# Ranking antibody variants against an ABM domain protein

The target is an ABM domain-containing protein from Gammaproteobacteria, and the sequence used may be just one domain of it. The binder, an antibody Fv, is modelled against a mostly helical site.

Target sequence: MSASQVIRIRARNGQSERLGLRLQQLVEPGLEAPGCLEYQVRRDALEPDLWLVCSQWREAQQMFDYLAGGIQQVFAEVLWRSLAASLEVQDDAG

Starting design: VH: EVQLVQSGAEVKKPGESLKISCKGSGYTFTESFIGWVRQMPGKGLEWMGIIDPRYSDTRYSPSFQGQVTISADKSITTAYLQWSSLKASDTAMYYCARNSGQPTEGLAYWGQGTLVTVSS VL: DIVMTQTPLSSPVTLGQPASISCRSSQSLANPFGFSDLSWLQQRPGQPPRLLIYKASNRYSGVPDRFSGSGAGTDFTLKISRVEAEDVGVYYCMQVLEPQQTFGGGTKVEIK

The predicted pose of the binder on its target:
């Protein structure tokens, strides 16, 4: 069963550009992950501090395997280094 | 080959200052946090604080806030734990530990420990 | 601060028998992705601690499969299916959800 995901990451005051630069580094490894059909990082059109990591996956298990892997380090890094104020995951996998 | 090598054992008197060190090698020093952990004789592990060496951003346990100073010198890949005035109750084993930049793994790499003995 | 509570304080076991250690946190350790940021450490006599289990149930590299972790949210368990002499030591849970990390009080495993 296919899956899609949007991860919403809100930058701390003054950190949006640095957050975005770090998140953009996810795109190439994400596109190379097994089952990944699409992977992009974009800034929200209305909220300049809000970043969206959007991905589509052939199967929900492939998305889960990706999330359980090394990507956890990146999300912990942005929160622990005070680049991000919050992180919220929105899945459509069912 | 990640290594954390701590400075040697110390015997001190109350009121003296002390700075112990933890030298990291085998990894990029600024990509990981370094934490300090106290273990009093016969007691459990106590988290003291952590430093992000890239930005010198420190966080302390409330029990240790204002009691010790954690610092790092990234040019020699070394973290430090420092007291301005030791107390007999500071007698303990002190460990540094690397958080590999994967905080979800906990403290995977540990130094050998530095025994600090404070007695009159 | 997230308080970590371990039971029992001491677990004497006969060689080859199982041991079970409980850890409870004062608040959920689930990260935004639903993984529980709970680790288990082992400290053998005279040695620094070493990592056994991360994210509640994943064995760290080189850890024998007789060690297993389970649980989520606030309640966690470390099990040793068949205790061996080398398993003597103190076991700690710790939360790694926040940079201000905290340890449980420890559980001593010993051979009786």
């Amino acid at each position: 069963m296919s899956a899609s995901q949007v991860i919403r990451i809100r930058a701390r005051n003054g950190q949006s550009e640095r957050l975005g630069l770090r998140l953009q580094q996810l795109v190439e490894p994400g596109l190379e992950a097994p089952g990944c059909l699409e992977y992009q990082v974009r800034r929200d059109a209305l909220e300049p501090d809000l970043w969206l990591v959007c991905s589509q996956w052939r199967e929900a298990q492939q998305m889960f395997d990706y999330l359980a892997g090394g990507i956890q380090q990146v999300f912990a890094e942005v929160l622990w280094r005070s680049l991000a104020a919050s992180l919220e995951v929105q899945d459509d996998a069912g | 080959e990640v290594q954390l090598v701590q400075s040697g054992a110390e015997v001190k008197k109350p009121g003296e200052s002390l700075k112990i060190s933890c030298k990291g090698s085998g990894y990029t020093f600024t990509e990981s946090f370094i934490g300090w952990v106290r273990q009093m004789p016969g007691k459990g592990l106590e988290w003291m604080g952590i430093i992000d060496p890239r930005y010198s951003d420190t966080r302390y346990s409330p029990s240790f806030q204002g009691q010790v100073t954690i610092s790092a010198d990234k040019s020699i890949t070394t973290a430090y734990l420092q007291w301005s005035s030791l107390k007999a109750s500071d007698t303990a084993m002190y460990y540094c530990a690397r958080n590999s930049g994967q905080p979800t793994e906990g403290l995977a790499y540990w130094g050998q420990g530095t025994l600090v003995t404070v007695s009159s | 601060d997230i308080v970590m509570t371990q039971t029992p304080l001491s677990s004497p076991v006969t060689l080859g028998q199982p041991a079970s250690i409980s850890c409870r946190s004062s608040q959920s350790l689930a990260n935004p992705f639903g993984f529980s940021d709970l680790s288990w450490l082992q400290q053998r006599p005279g040695q620094p601690p070493r990592l056994l289990i991360y994210k509640a149930s994943n064995r760290y590299s080189g850890v024998p499969d007789r060690f297993s972790g389970s649980g989520a949210g606030t309640d966690f368990t470390l099990k040793i299916s068949r205790v061996e002499a080398e398993d003597v030591g103190v076991y700690y849970c710790m939360q790694v959800l926040e940079p201000q990390q905290t340890f449980g009080g420890g559980t001593k495993v010993e051979i009786k």

The target's helices contribute R18, F64, L67, A68, I71, Q72, Q73, F75, A76, E77, L79, W80 and R81 to the site. Its strands add Q5, I7, L87 and V89, and a loop adds S82.

Binder residues carry the prefix H: (heavy chain) or L: (light chain), while target residues have no prefix. Numbering is sequential along each chain and follows no antibody scheme. Every structure and every effect on binding here comes from computation, not experiment. Each variant is made from the running best, initially the starting design, and compared with it.

## 1. L:V96→I

Problem. Is L:V96→I, in CDR-L3, expected to increase the binder's affinity for the target?

Solution. No; a decrease is expected. L:V96 only grazes W80, and with isoleucine the complex cannot be modelled reliably. The position may have little room for a larger side chain, although no contacts are available to confirm this.

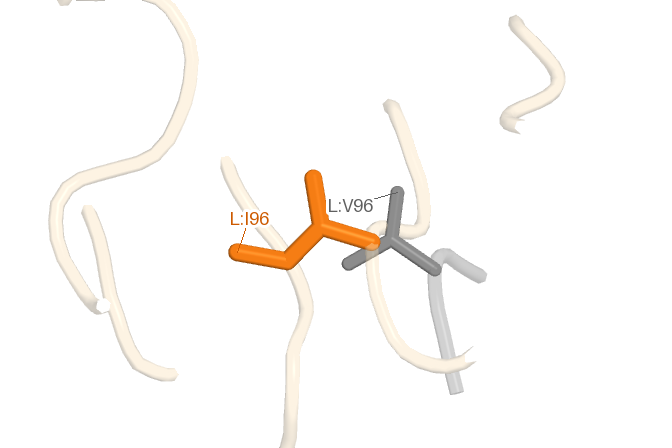
L:V96→I, with the old side chain gray and the new one orange; target residues, blue in other close-ups, are too distant to be drawn. These views use one predicted model apiece and draw its polar contacts as dashes; the text counts only contacts that most of the models share.

## 2. L:V96→W

Problem. Comment on whether L:V96→W, at the same CDR-L3 position, favours or disfavours predicted binding.

Solution. It disfavours predicted binding. Valine's marginal contact with W80 gives way to an uncertain binding mode. Both larger replacements fare worse, which suggests that proximity to the target does not mean there is space to fill.

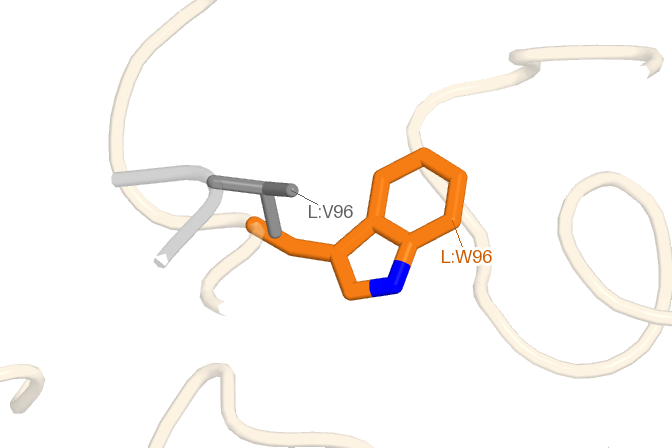
L:V96→W, with no target residue near enough to draw.

## 3. H:F33→W

Problem. Classify the predicted effect of H:F33→W, in CDR-H1, on affinity: enhancing, neutral or detrimental?

Solution. Detrimental. H:F33 rests against W80 and R81, whereas the tryptophan variant has no dependable placement on the target. Aromatic character alone seems insufficient, and the larger double ring may not fit where phenylalanine does.

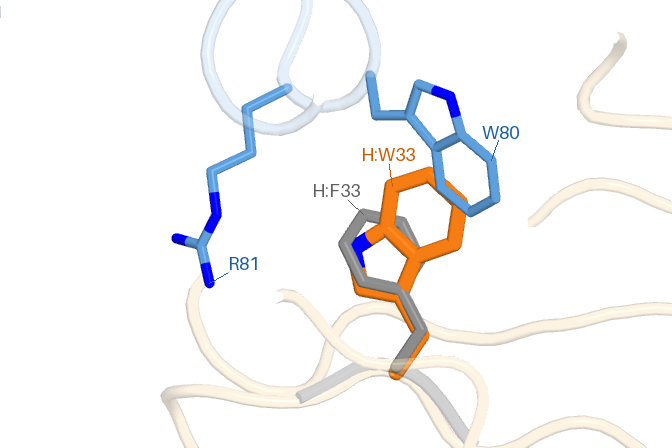
H:F33→W beside W80 and R81, with the variant laid onto the earlier design's pose.

## 4. H:E31→D

Problem. Would you keep the CDR-H1 variant H:E31→D or drop it?

Solution. Either way; predicted binding hardly shifts. Glutamate only brushes R81, while aspartate forms a backbone hydrogen bond to it. The negative charge is preserved and the new bond brings no evident benefit, so the running best stays unchanged.

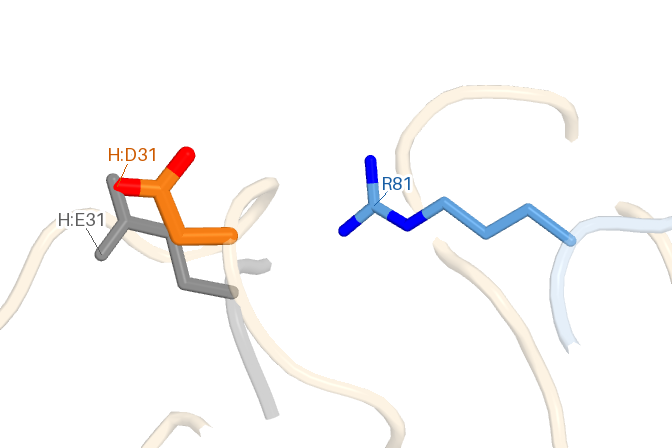
H:E31→D, shown with target R81.

## 5. H:G101→I

Problem. Could you check whether H:G101→I, in CDR-H3, gives the target a stronger predicted partner than the running best?

Solution. No, a roughly equivalent one. Glycine scarcely reaches Q73, while isoleucine lies against A76 and W80. Such hydrophobic packing might be expected to help, so the contacts do not explain the result. Glycine stays.

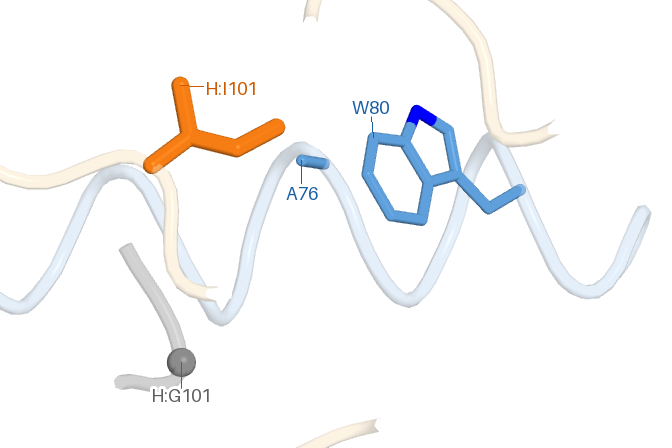
H:G101→I near A76 and W80, with the old binder laid onto the new pose.

## 6. L:K55→S

Problem. Is L:K55→S, in CDR-L2, expected to increase affinity?

Solution. No; little change is expected. Lysine makes only a glancing contact with Q72, and the shorter serine has no consistent target partner. In this design there appears to be little to lose, and lysine is retained.

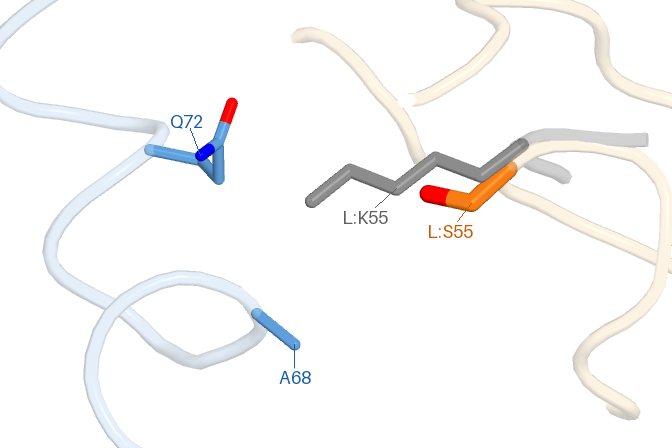
L:K55→S, shown with target A68 and Q72.

## 7. L:N31→Q

Problem. Comment on whether L:N31→Q, in CDR-L1, favours or disfavours binding in the model.

Solution. It disfavours modelled binding. L:N31 hydrogen-bonds to Q72, but the glutamine variant yields no trustworthy complex. Glutamine offers the same amide one carbon farther out, so the interaction probably depends on reach as well as chemistry.

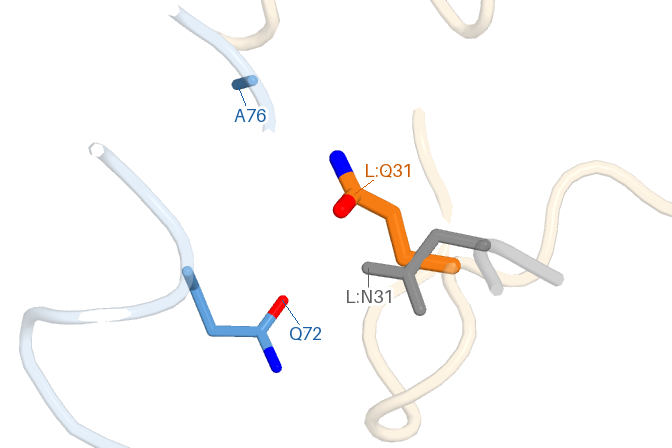
L:N31→Q, shown with target Q72 and A76.

## 8. L:P99→N

Problem. Classify the computed effect of L:P99→N, in CDR-L3, on affinity: enhancing, neutral or detrimental?

Solution. Detrimental. The proline ring sits against W80, and with asparagine the binder's position becomes uncertain. Proline provides a compact nonpolar surface and restrains the backbone, and a flexible polar residue may sacrifice both advantages.

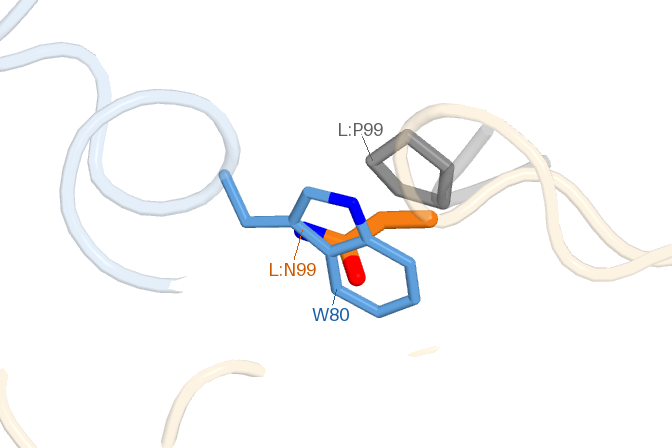
L:P99→N near W80, with the variant laid onto the earlier design's pose.

## 9. H:D52→R

Problem. Would you keep the CDR-H2 variant H:D52→R or drop it?

Solution. Drop it; predicted binding suffers. H:D52 forms a salt bridge with R81, and no reliable arrangement emerges once its charge is reversed. The likely cause is that a bulky positive side chain now faces the target's arginine, replacing attraction with repulsion.

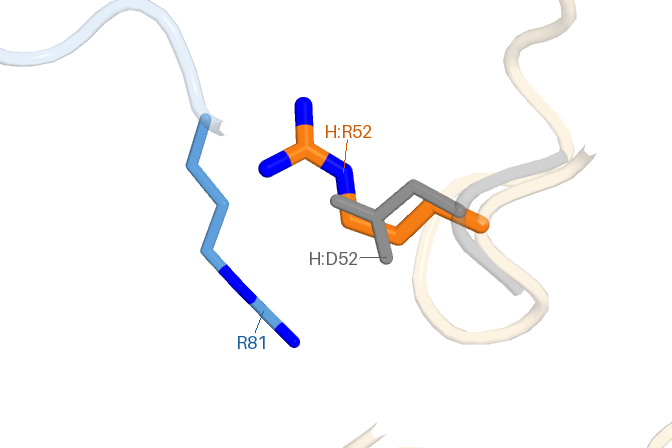
H:D52→R near R81, with the variant laid onto the earlier design's pose.

## 10. H:R54→Y

Problem. Could you check whether H:R54→Y, in CDR-H2, makes a stronger predicted partner than the running best?

Solution. No, a comparable one. H:R54 lies against R81, bringing like charges together. Tyrosine removes that charge but hardly meets R81, so lost packing may offset the relief from repulsion. The starting design remains the running best.

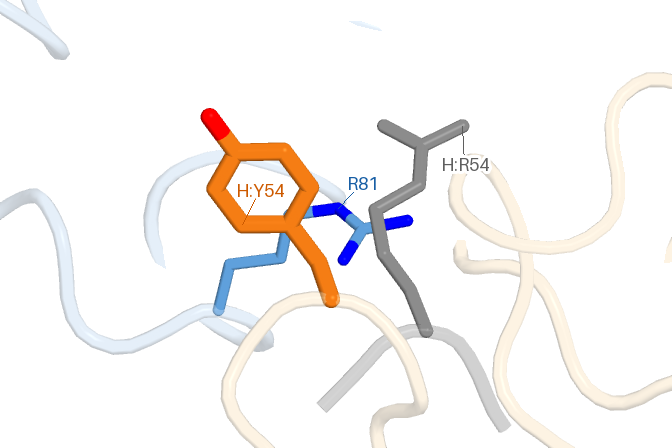
H:R54→Y, shown with target R81.

## 11. H:P103→L

Problem. Is H:P103→L, in CDR-H3, expected to increase affinity for the target?

Solution. Yes, a large increase is expected, and this variant becomes the running best. Proline has no persistent contact with the target. Leucine makes a backbone hydrogen bond to Q73 and nestles against Q73, A76, E77 and W80, whose spacing puts them along one helical face. H:T104 and L:Q101 also gain contact with W80.

Leucine supplies both a longer hydrophobic side chain and the backbone NH that proline lacks. The gain plausibly combines better coverage of the helix with a loop that is freer to settle against it.

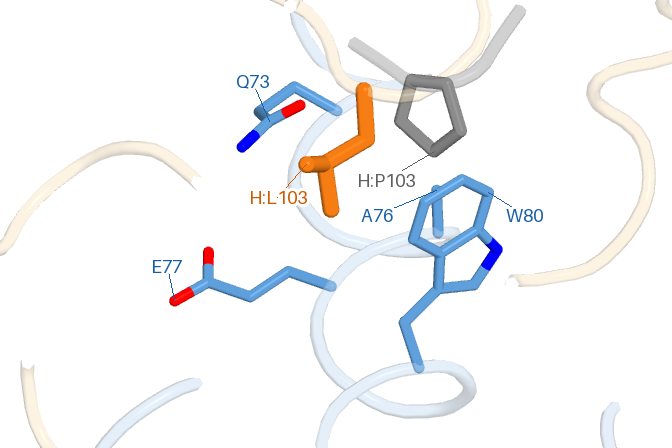
H:P103→L, shown with target Q73, A76, E77 and W80.

## 12. H:R54→L

Problem. Comment on whether H:R54→L, in CDR-H2, favours or disfavours predicted binding.

Solution. It favours predicted binding and joins H:P103→L in the running best. Arginine holds a positive charge near R81, whereas leucine packs against that residue, although L:Q101 loses its contact with W80.

Tyrosine also removed the charge, without benefit, so leucine's fit may matter too. That comparison is imperfect, because tyrosine was tried before H:P103→L was present.

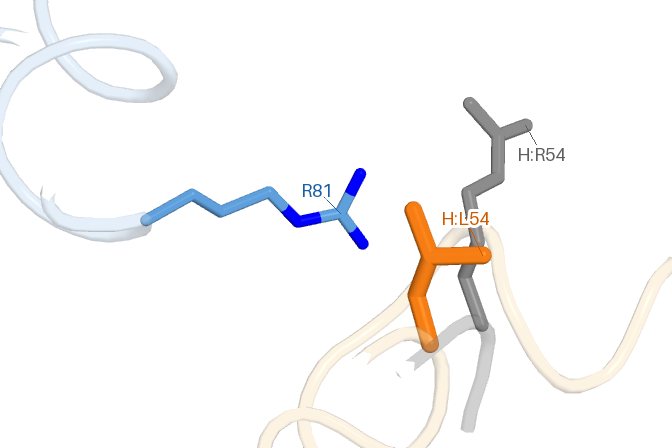
H:R54→L, shown with target R81.

## 13. L:P99→Y

Problem. Classify the predicted effect of L:P99→Y, in CDR-L3, on affinity: enhancing, neutral or detrimental?

Solution. Detrimental, so proline stays. Tyrosine still meets W80, but H:Q102 loses contact with Q73, and H:T104 with W80. The larger ring may disturb CDR-H3, which illustrates how a mutation can keep its own contact at the expense of others.

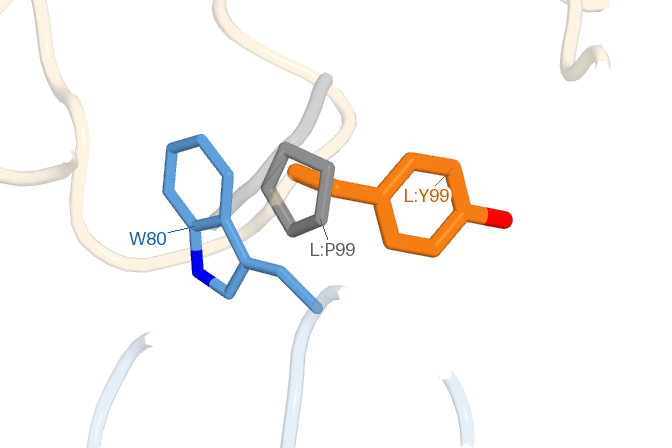
L:P99→Y, shown with target W80.

## 14. L:F35→S

Problem. Would you keep the CDR-L1 variant L:F35→S or drop it?

Solution. Drop it; computed binding weakens. Phenylalanine covers L67, A68 and Q72, while serine offers only a hydrogen bond to Q72.

Elsewhere, H:Y55 gains packing with target residue L83, L:F33 with Q72, and H:G101 forms a backbone hydrogen bond to Q73. Meanwhile H:T104 parts from W80 and L:K55 from Q72. The new contacts apparently cannot make up for these losses and the missing aromatic surface.

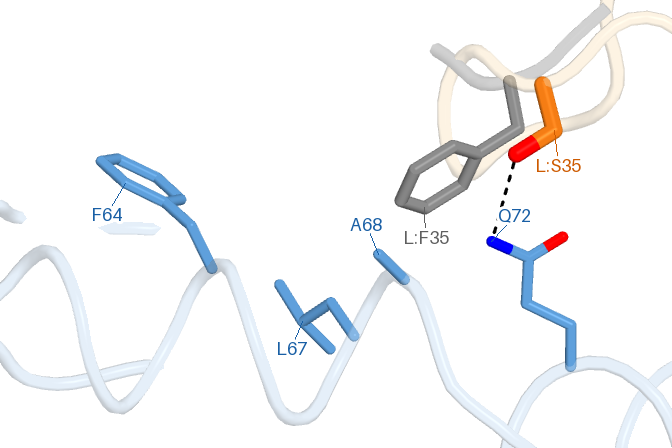
L:F35→S, shown with target F64, L67, A68 and Q72.

## 15. L:P99→F

Problem. Could you check whether L:P99→F, in CDR-L3, gives the target a stronger predicted partner than the running best?

Solution. No, it is predicted to be a far weaker one. Like tyrosine, phenylalanine preserves proline's contact with W80 while H:Q102 loses Q73 and H:T104 loses W80. These contacts do not explain why the penalty is larger. With asparagine and both aromatics faring worse, proline's compact, constrained shape seems to be what suits this position.

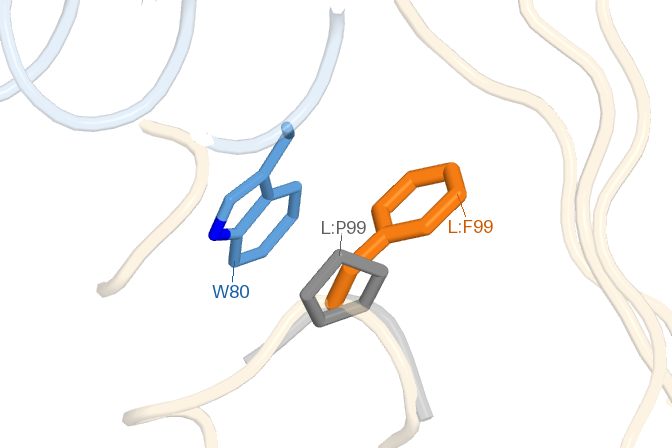
L:P99→F, shown with target W80.

## 16. H:L103→E

Problem. Is H:L103→E, in CDR-H3, expected to increase affinity?

Solution. No; a large decrease is expected, and leucine stays. Glutamate keeps contact with W80 but gives up the backbone hydrogen bond to Q73 and the packing against Q73, A76 and E77. H:T104 also loses W80.

A carboxylate is costly to bury and may be repelled by E77. Since glutamate has a backbone NH too, leucine's advantage probably goes beyond simply replacing proline.

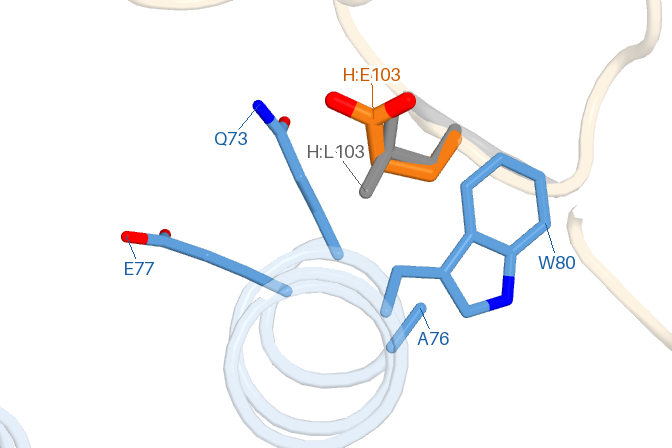
H:L103→E, shown with target Q73, A76, E77 and W80.

## 17. L:P32→I

Problem. Comment on whether L:P32→I, in CDR-L1, favours or disfavours modelled binding.

Solution. It favours modelled binding and is carried forward. Proline contacts only L87, while isoleucine reaches F75, L87 and V89, a hydrophobic patch spanning helix and strand.

Elsewhere, H:I50 gains contact with W80, L:F33 meets I71, and L:K55 hydrogen-bonds to Q72. R81 loses its backbone hydrogen bond with H:T30 and its packing with H:D52 and H:L54. Fuller coverage of the patch is a plausible reason for the gain, though the wider shifts may contribute.

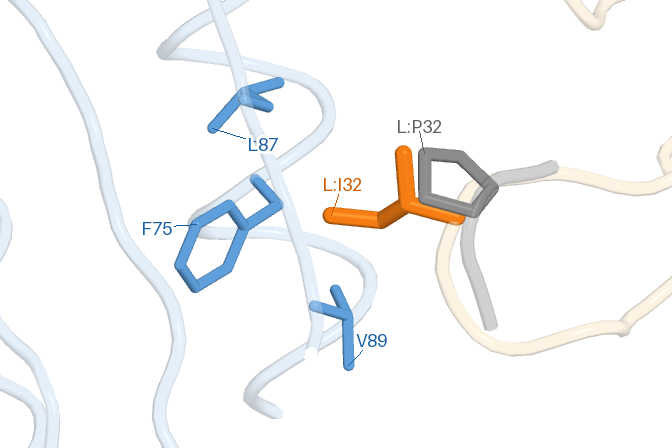
L:P32→I, shown with target F75, L87 and V89.

## What this target wants from a binder

The best design overall is H:R54→L/H:P103→L/L:P32→I. Its predicted binding is far better than that of the starting design, and its interface is modelled with confidence.

Final design: VH: EVQLVQSGAEVKKPGESLKISCKGSGYTFTESFIGWVRQMPGKGLEWMGIIDPLYSDTRYSPSFQGQVTISADKSITTAYLQWSSLKASDTAMYYCARNSGQLTEGLAYWGQGTLVTVSS VL: DIVMTQTPLSSPVTLGQPASISCRSSQSLANIFGFSDLSWLQQRPGQPPRLLIYKASNRYSGVPDRFSGSGAGTDFTLKISRVEAEDVGVYYCMQVLEPQQTFGGGTKVEIK

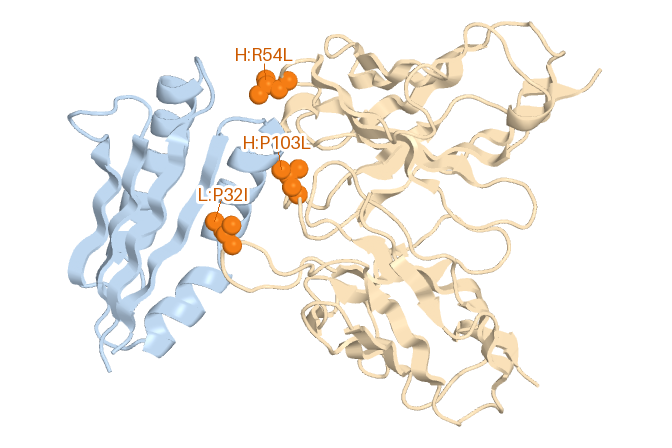
The whole final complex, with the target pale blue, the binder pale orange and the side chains that differ from the start as orange spheres.

The predictions favour branched hydrophobic side chains that fit the target's surface. Leucine at H:103 lies against A76, E77 and W80 while making a backbone hydrogen bond to Q73. Isoleucine at L:32 joins L:F33 and L:F35 in covering the nonpolar region formed by I7, L67, A68, I71, F75, L87 and V89.

Around W80, they favour keeping phenylalanine at H:33 and proline at L:99, with H:R59 hydrogen-bonding to the target backbone. Near R81, they favour aspartate at H:52 for its salt bridge and uncharged leucine at H:54, although that leucine's direct contact does not persist in the final model. Q72 is suited by the short amide of L:N31.

The predictions argue against a positive charge at H:52, a negative charge at H:103 and a small polar residue at L:35. They also discourage extra bulk at H:33, L:31, L:96 and L:99, where every larger replacement tried lowers the computed affinity.